The target is a TetR family transcriptional regulator from Bacteroidota.

Target sequence: MARNKAFEPEERLEKAKCLFWQKGYNATSMQDLVETMGLNRGSIYDTYGDKHTLFLQCLRSYTEGMFEDYRKVAEETKSPMKAIEKIIKKAAARTVEEERTCLGVKSTFELGSVDGEVHAILKENTNNLTTLLKDLLKKAQKAEEISGKRDPGMLANFIVSNFTGFWQTFLVYGDGEQVDLQAEFLIKSIKK

Starting minibinder sequence: SSPDDYTFLFESFPFKDEDGNDNILFFEGLFDKKGKLVAFASARYSKKEKKFYDLSLKFYDDN

This is the structural model for those sequences.
Amino acid sequence: MARNKAFEPEERLEKAKCLFWQKGYNATSMQDLVETMGLNRGSIYDTYGDKHTLFLQCLRSYTEGMFEDYRKVAEETKSPMKAIEKIIKKAAARTVEEERTCLGVKSTFELGSVDGEVHAILKENTNNLTTLLKDLLKKAQKAEEISGKRDPGMLANFIVSNFTGFWQTFLVYGDGEQVDLQAEFLIKSIKK
Amino acid sequence: SSPDDYTFLFESFPFKDEDGNDNILFFEGLFDKKGKLVAFASARYSKKEKKFYDLSLKFYDDN
């Protein structure tokens, strides 16, 4: 409290995150971060660590924020199946928006194939989302909103797999309408 | 199990129905680490009617 910080760490972390998402990890230099964050190198190192450690904090902030958005939908939506529908639509919309505005996001997720710490953060996020959806699917089955005959774990895996497919669909077609149709196809498939 | 345990395939193909109207065929496959198909989904979409039809989702290793 009595410490006189010249900045709010979360605000500057957000600036770094936007830069990494726009340029990608490898293309972002420490000088770029100095300029974007409005902090000298020493302040960045003291508060966040090196470039890689700062990036991991950005990635964790991104994935935790995304999961929190989905968790809030689940918390605020009375019908479990309606919550699932809203989460699917939100994932599709996020994919389209990010592909149009954050050209480095794909290269950021591709680091998960060669960076064990990146992979661990992405896997944790995927597991948390799968668990959230599995719990909603169980509730939807209990409420008879969908068939109780299908394994809710397999349904959750199928939904989350579709989320990775939204990204690939946008790459192939360059069109948010195809991603929206894919999301509706997924919703209709679950409800059948 | 988790989505990391699977490989996902999504395809869509435009086609014309017998009346000449635009349609889209959708299908998806989910494959385990050994390459075995464990889920398959398909549907057709009528652009004129704005409706999915012939919709199917099947799990091959359901409990």

All structures and outcomes described here are a model's predictions, plausible but unverified by experiment.

The first candidate is p.Tyr45Met, and its predicted binding call is a loss relative to the starting design. On the binder's third strand, Tyr45 rests against target Leu181, and methionine still reaches that residue. Nearby, binder Leu55 trades its contact with target Lys192 for one with Phe185. A flat, rigid ring may cover Leu181 better than a flexible chain does. The starting design remains the parent, meaning the best design so far, on which the next candidate is built.

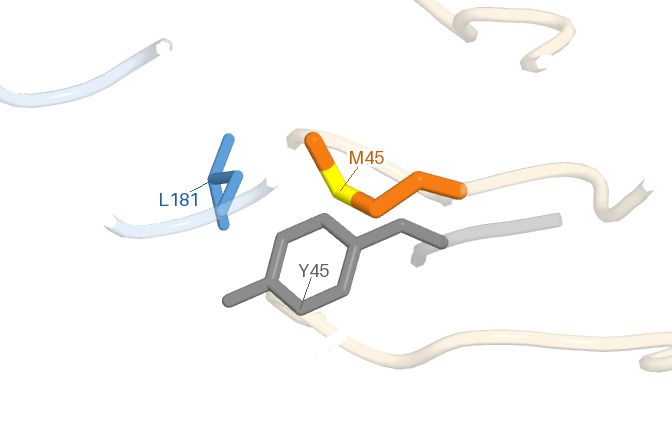
The p.Tyr45Met replacement beside target Leu181, with the old side chain in gray, the new one in orange and the target residue in blue. Dashes in these pictures mark polar contacts in a single prediction; a bond that most other predictions lack is treated as absent in the text.

The affinity of p.Phe8Ser + p.Leu57Val is estimated to be far lower than the parent's. Binder Phe8, on the first strand, lies against target Ser161, Asn162 and Gly165. Binder Leu57, on the fifth, contacts target Arg150, Phe158 and Ser189, and its backbone hydrogen bonds to Arg150. Both replacements remove nonpolar bulk, probably leaving gaps, but the candidate cannot be placed reliably on the target and the blame cannot be divided.

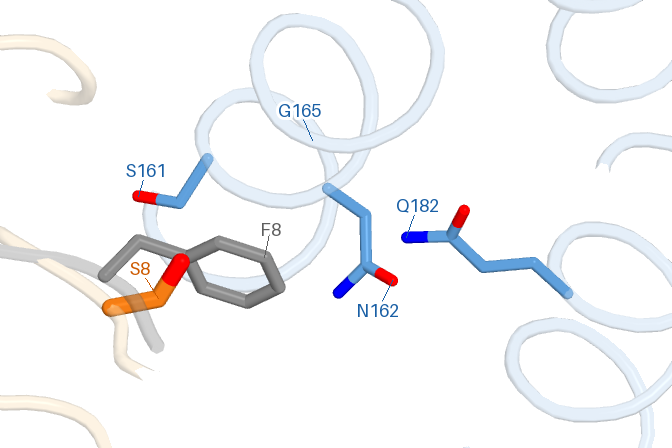
The p.Phe8Ser replacement, overlaid on the parent's pose, with target Ser161, Asn162, Gly165 and Gln182.

The p.Leu55Val replacement is predicted to enhance affinity for the target. From a binder loop, leucine touches target Lys188, Ser189 and Lys192, whereas valine keeps only the lysines. These contacts do not explain the gain, although a shorter, branched side chain might suit the loop's shape. This candidate becomes the parent.

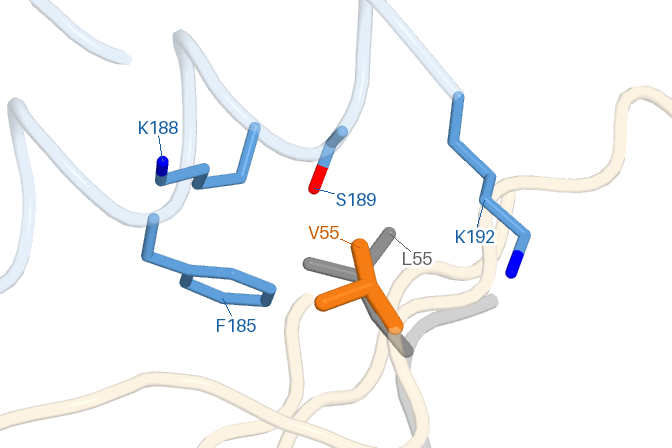
The p.Leu55Val replacement among target Phe185, Lys188, Ser189 and Lys192.

For p.Glu28Asp + p.Leu30Val, the computed binding call is a large loss. On the second strand, binder Glu28 lies along target Phe158 and Phe185 and hydrogen bonds to Asn162, while binder Leu30 also meets Phe158. Each replacement preserves the side chain's character but shortens it by a carbon. Lost reach is therefore a reasonable guess, though the model finds no dependable pose and neither change is tested alone.

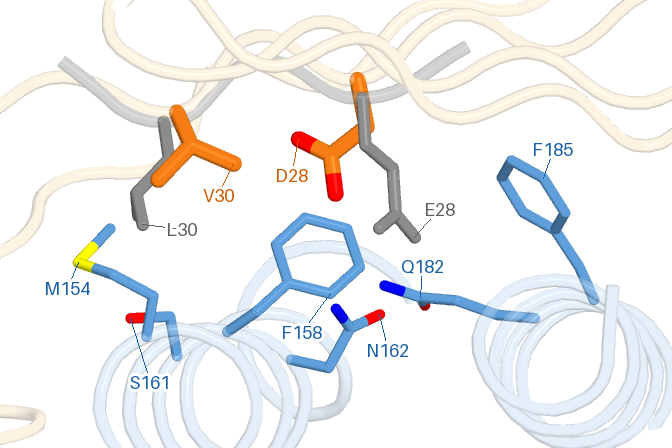
The p.Glu28Asp + p.Leu30Val pair, overlaid on the parent's pose, near target Phe158, Asn162 and Phe185.

The p.Asp4Phe candidate's affinity is estimated to be higher than that of the parent. In the binder's N-terminal loop, aspartate only grazes target His119 and Lys123. Phenylalanine settles against both and also reaches Leu122 and Thr126 on the same helical face. The ring probably buries surface that a small, charged group leaves exposed, since even lysine and threonine offer nonpolar carbons for packing. Phe4 is carried forward.

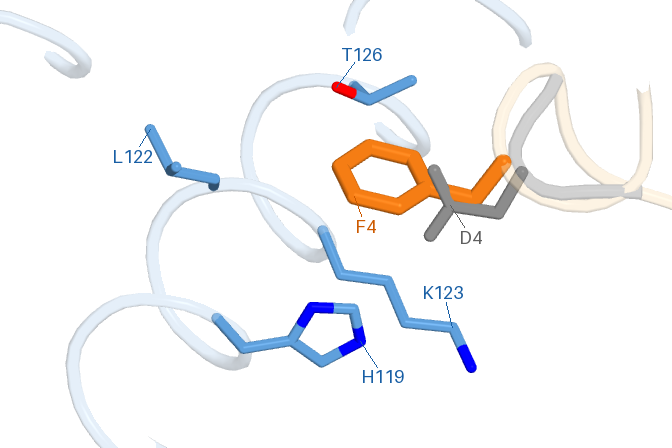
The p.Asp4Phe replacement with target His119, Leu122, Lys123 and Thr126.

The p.Asn21Asp replacement is expected to be neutral with respect to affinity. At this position on the binder's second strand, neither residue makes a lasting contact with the target, so the added charge presumably has little to act on. The parent keeps Asn21.

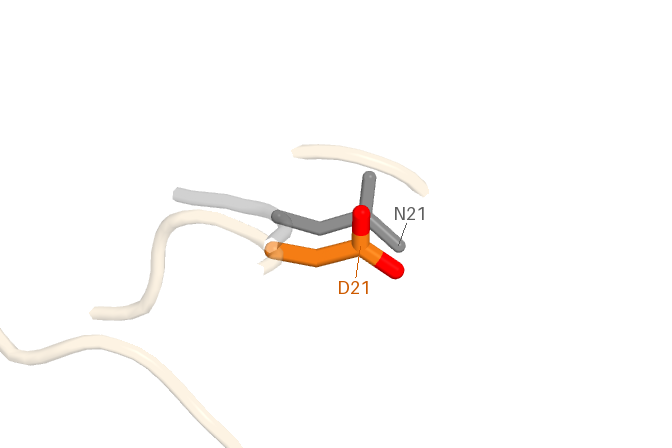
The p.Asn21Asp replacement, with no target residue near enough to be drawn.

The modelled binding call for p.Phe10Gln + p.Ser42Phe is a heavy loss. Binder Phe10, on the first strand, sits against target Thr169, Gln182 and Phe185, while binder Ser42, on the third, just brushes Phe185. No trustworthy bound arrangement emerges for the candidate. Polar glutamine may be a poor substitute for the packed ring, the new bulk at position 42 may not fit, or both may matter.

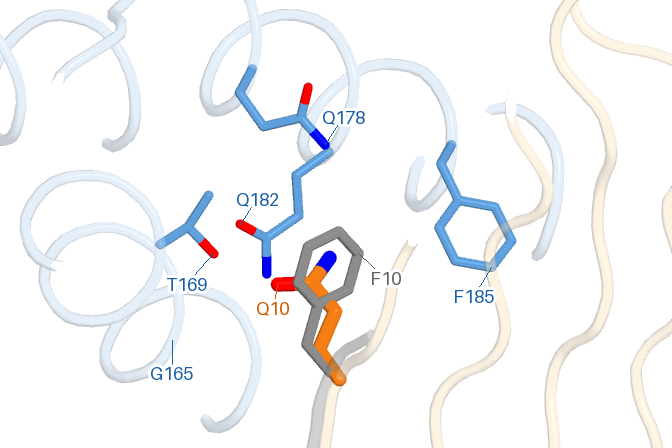
The p.Phe10Gln replacement, superimposed on the parent's pose, near target Thr169, Gln182 and Phe185.

With p.Tyr6Gln + p.Phe26Trp, estimated affinity falls far below the parent's. Tyr6, in the binder's N-terminal loop, covers target Met154 and Asn157, and binder Phe26, on the second strand, fits against target Leu181 and Phe185. Glutamine removes an aromatic surface, while tryptophan enlarges one and could crowd its neighbours. The candidate's position on the target is uncertain, so this pair alone cannot show which change does harm.

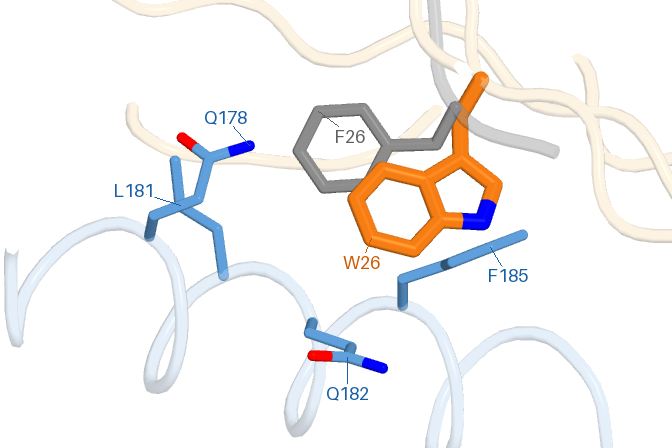
The p.Phe26Trp replacement, superimposed on the parent's pose, with target Gln178, Leu181, Gln182 and Phe185.

On its own, p.Tyr6Leu is predicted to reduce affinity sharply. The parent's tyrosine lies over target Met154 and Asn157, but with leucine the model no longer settles on a binding mode. Nonpolar character alone thus seems insufficient, and the broad ring may be what counts. Losing that ring could also account for the preceding result, which leaves the effect of binder Trp26 unknown.

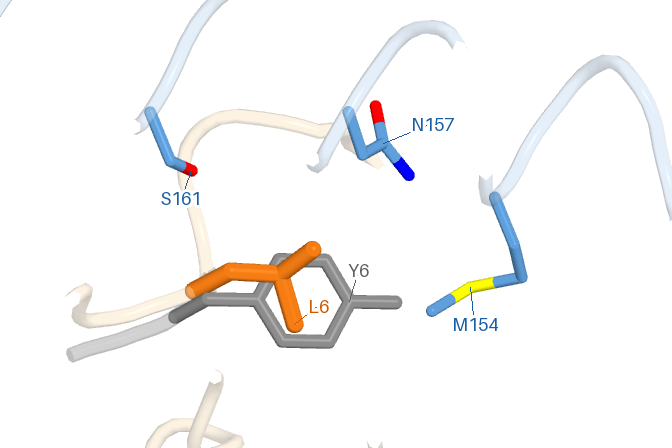
The p.Tyr6Leu replacement, overlaid on the parent's pose, with target Met154, Asn157 and Ser161.

The predicted binding call for p.Tyr45Glu is a loss. Glutamate hardly reaches target Leu181, which tyrosine covers. Binder Phe52 also loses touch with Leu181, and binder Val55 gives up a backbone hydrogen bond to target Lys192. A carboxylate is a poor partner for leucine, but because methionine also falls short, the likelier lesson is that this position benefits from an aromatic ring. Tyr45 stays.

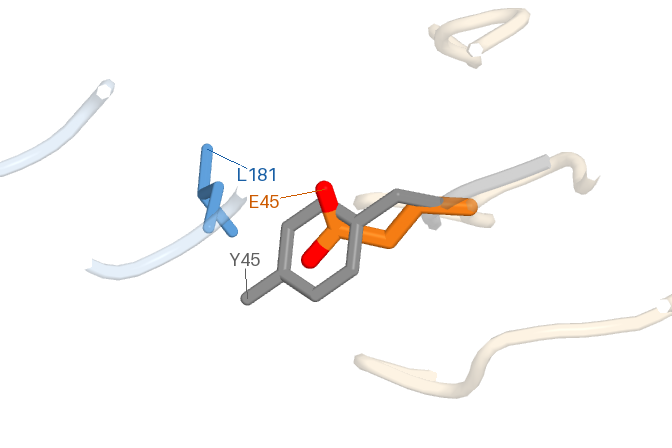
The p.Tyr45Glu replacement beside target Leu181.

The p.Ala43Gly candidate's affinity is estimated to be much lower than the parent's. The methyl group of Ala43, on the binder's third strand, touches target Phe185, and without it no reliable complex is predicted. Glycine could leave a cavity against the ring, and its flexible backbone may also destabilize the strand. A very small side chain can still be an important one.

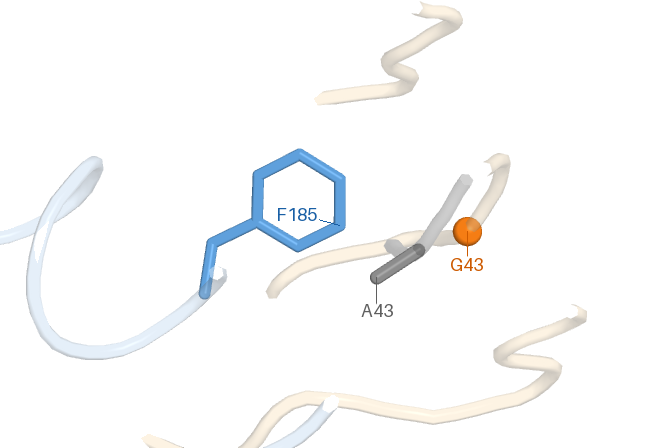
The p.Ala43Gly replacement, overlaid on the parent's pose, with target Phe185.

Together, p.Ala39Ile + p.Lys51Asp are predicted to enhance affinity. On the third strand, binder Ala39 touches only target Phe158, whereas isoleucine spans Phe158 and Met154. On the fourth, binder Lys51 has no steady partner, whereas aspartate forms a salt bridge with target Lys188. Binder Val38 also gains contact with Met154, and binder Phe59 loses Phe158. Fuller nonpolar packing and complementary charge are both plausible causes, but their shares cannot be separated. Both replacements enter the parent.

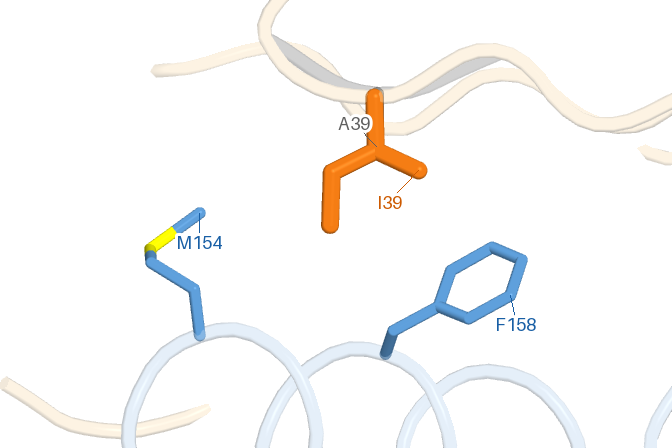
The p.Ala39Ile replacement with target Met154 and Phe158.

For p.Leu57Arg, the computed binding call is a large loss. Arginine abandons leucine's contacts with target Arg150 and Phe158, including the backbone hydrogen bond to Arg150. It lies instead along target Lys188, Ser189 and Lys192, hydrogen bonding to Ser189. Among other shifts, binder Asp51 loses its salt bridge and binder Ala41 leaves Phe158, and new contacts with target Tyr173 evidently do not compensate. A positive charge is probably unwelcome among these basic target residues, especially at the expense of nonpolar packing.

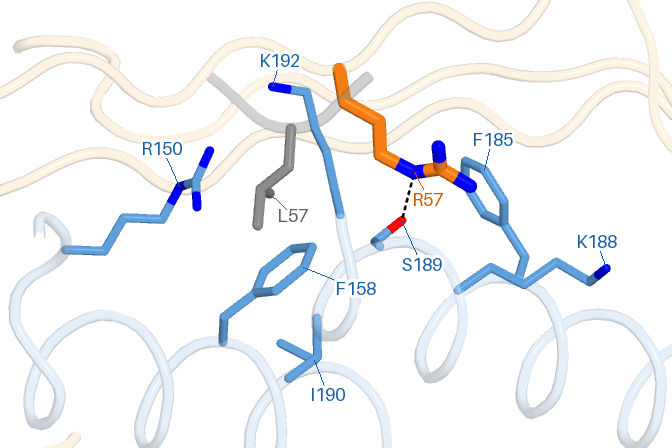
The p.Leu57Arg replacement among target Arg150, Phe158, Lys188, Ser189 and Lys192.

The affinity of p.Ile39Leu is estimated to be close to that of the parent. Leucine keeps target Phe158 but not Met154, while binder Phe8 loses target Gly165 and binder Leu57 loses Phe158. The contact between position 39 and Met154 therefore seems dispensable, which cautions against crediting it with the earlier gain. Ile39 is retained.

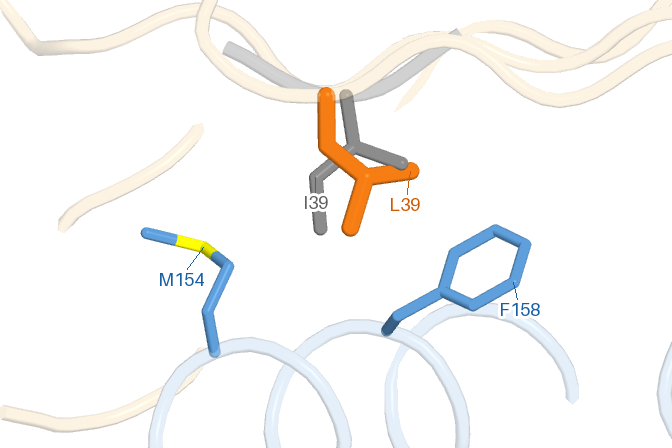
The p.Ile39Leu replacement with target Met154 and Phe158.

The p.Pro3Thr replacement is modelled as roughly neutral for affinity. In the binder's N-terminal loop, proline nestles against target Thr126, Thr130, Asn157 and Val160. Threonine packs against Val160 and Ser161 of the target and makes a backbone hydrogen bond to Asn157. The new interactions may offset the lost packing, and the parent keeps Pro3.

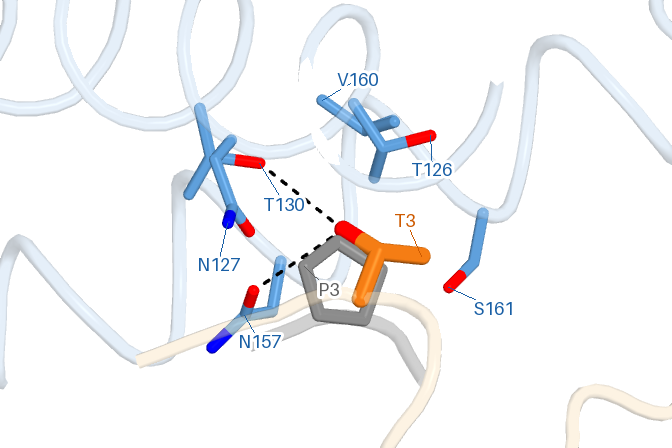
The p.Pro3Thr replacement near target Thr126, Thr130, Asn157, Val160 and Ser161.

The predicted binding call for p.Ser2Asp is essentially no change. In the same loop, serine only skims target Asn127 and Asn157, while aspartate leans on target Lys123 and forms a salt bridge with it. An exposed ion pair competes with water, which may be why this one brings no clear benefit. The replacement is not carried forward.

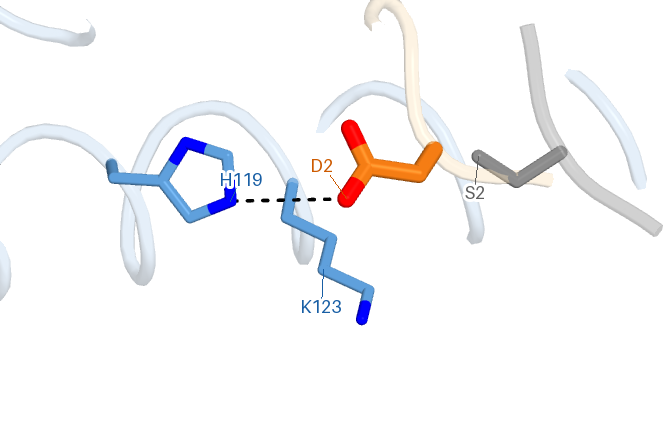
The p.Ser2Asp replacement with target His119 and Lys123, the parent being overlaid on the candidate's pose.

The best design overall carries p.Asp4Phe + p.Ala39Ile + p.Lys51Asp + p.Leu55Val. It is predicted to bind far better than the starting design, and its interface is modelled with confidence.

Final sequence: SSPFDYTFLFESFPFKDEDGNDNILFFEGLFDKKGKLVIFASARYSKKEKDFYDVSLKFYDDN

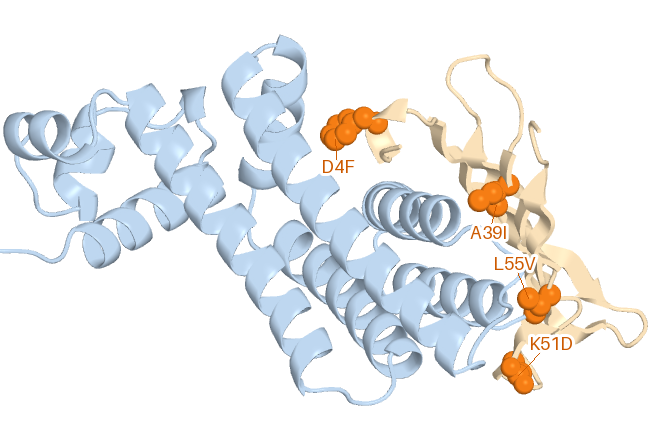
The whole final complex, with the target in pale blue, the binder in pale orange and the side chains that differ from the start as orange spheres.

Against this target, the predictions favor a binder that lays a largely nonpolar sheet across the helical surface bearing Met154, Phe158, Leu181 and Phe185. Single replacements give the clearest guidance on the binder: keep tyrosine at position 6 over target Met154 and Asn157, tyrosine at 45 over Leu181, alanine at 43 against Phe185, and leucine at 57 beside Arg150 and Phe158. Phenylalanine at position 4 extends the interface along the target helix bearing His119 and Lys123, and compact valine is preferred to leucine at 55.

Paired replacements give less certain support to the binder's aromatic rings at 8, 10 and 26, the full reach of Glu28 and Leu30, and isoleucine or leucine at 39 combined with an aspartate at 51 facing target Lys188. Binder positions 2, 3 and 21 tolerate the changes tried without clearly benefiting. The predictions argue against removing packed rings, trimming side chains that meet target Phe158 and Phe185, putting glycine at 43, and introducing an acid at 45 or a base at 57.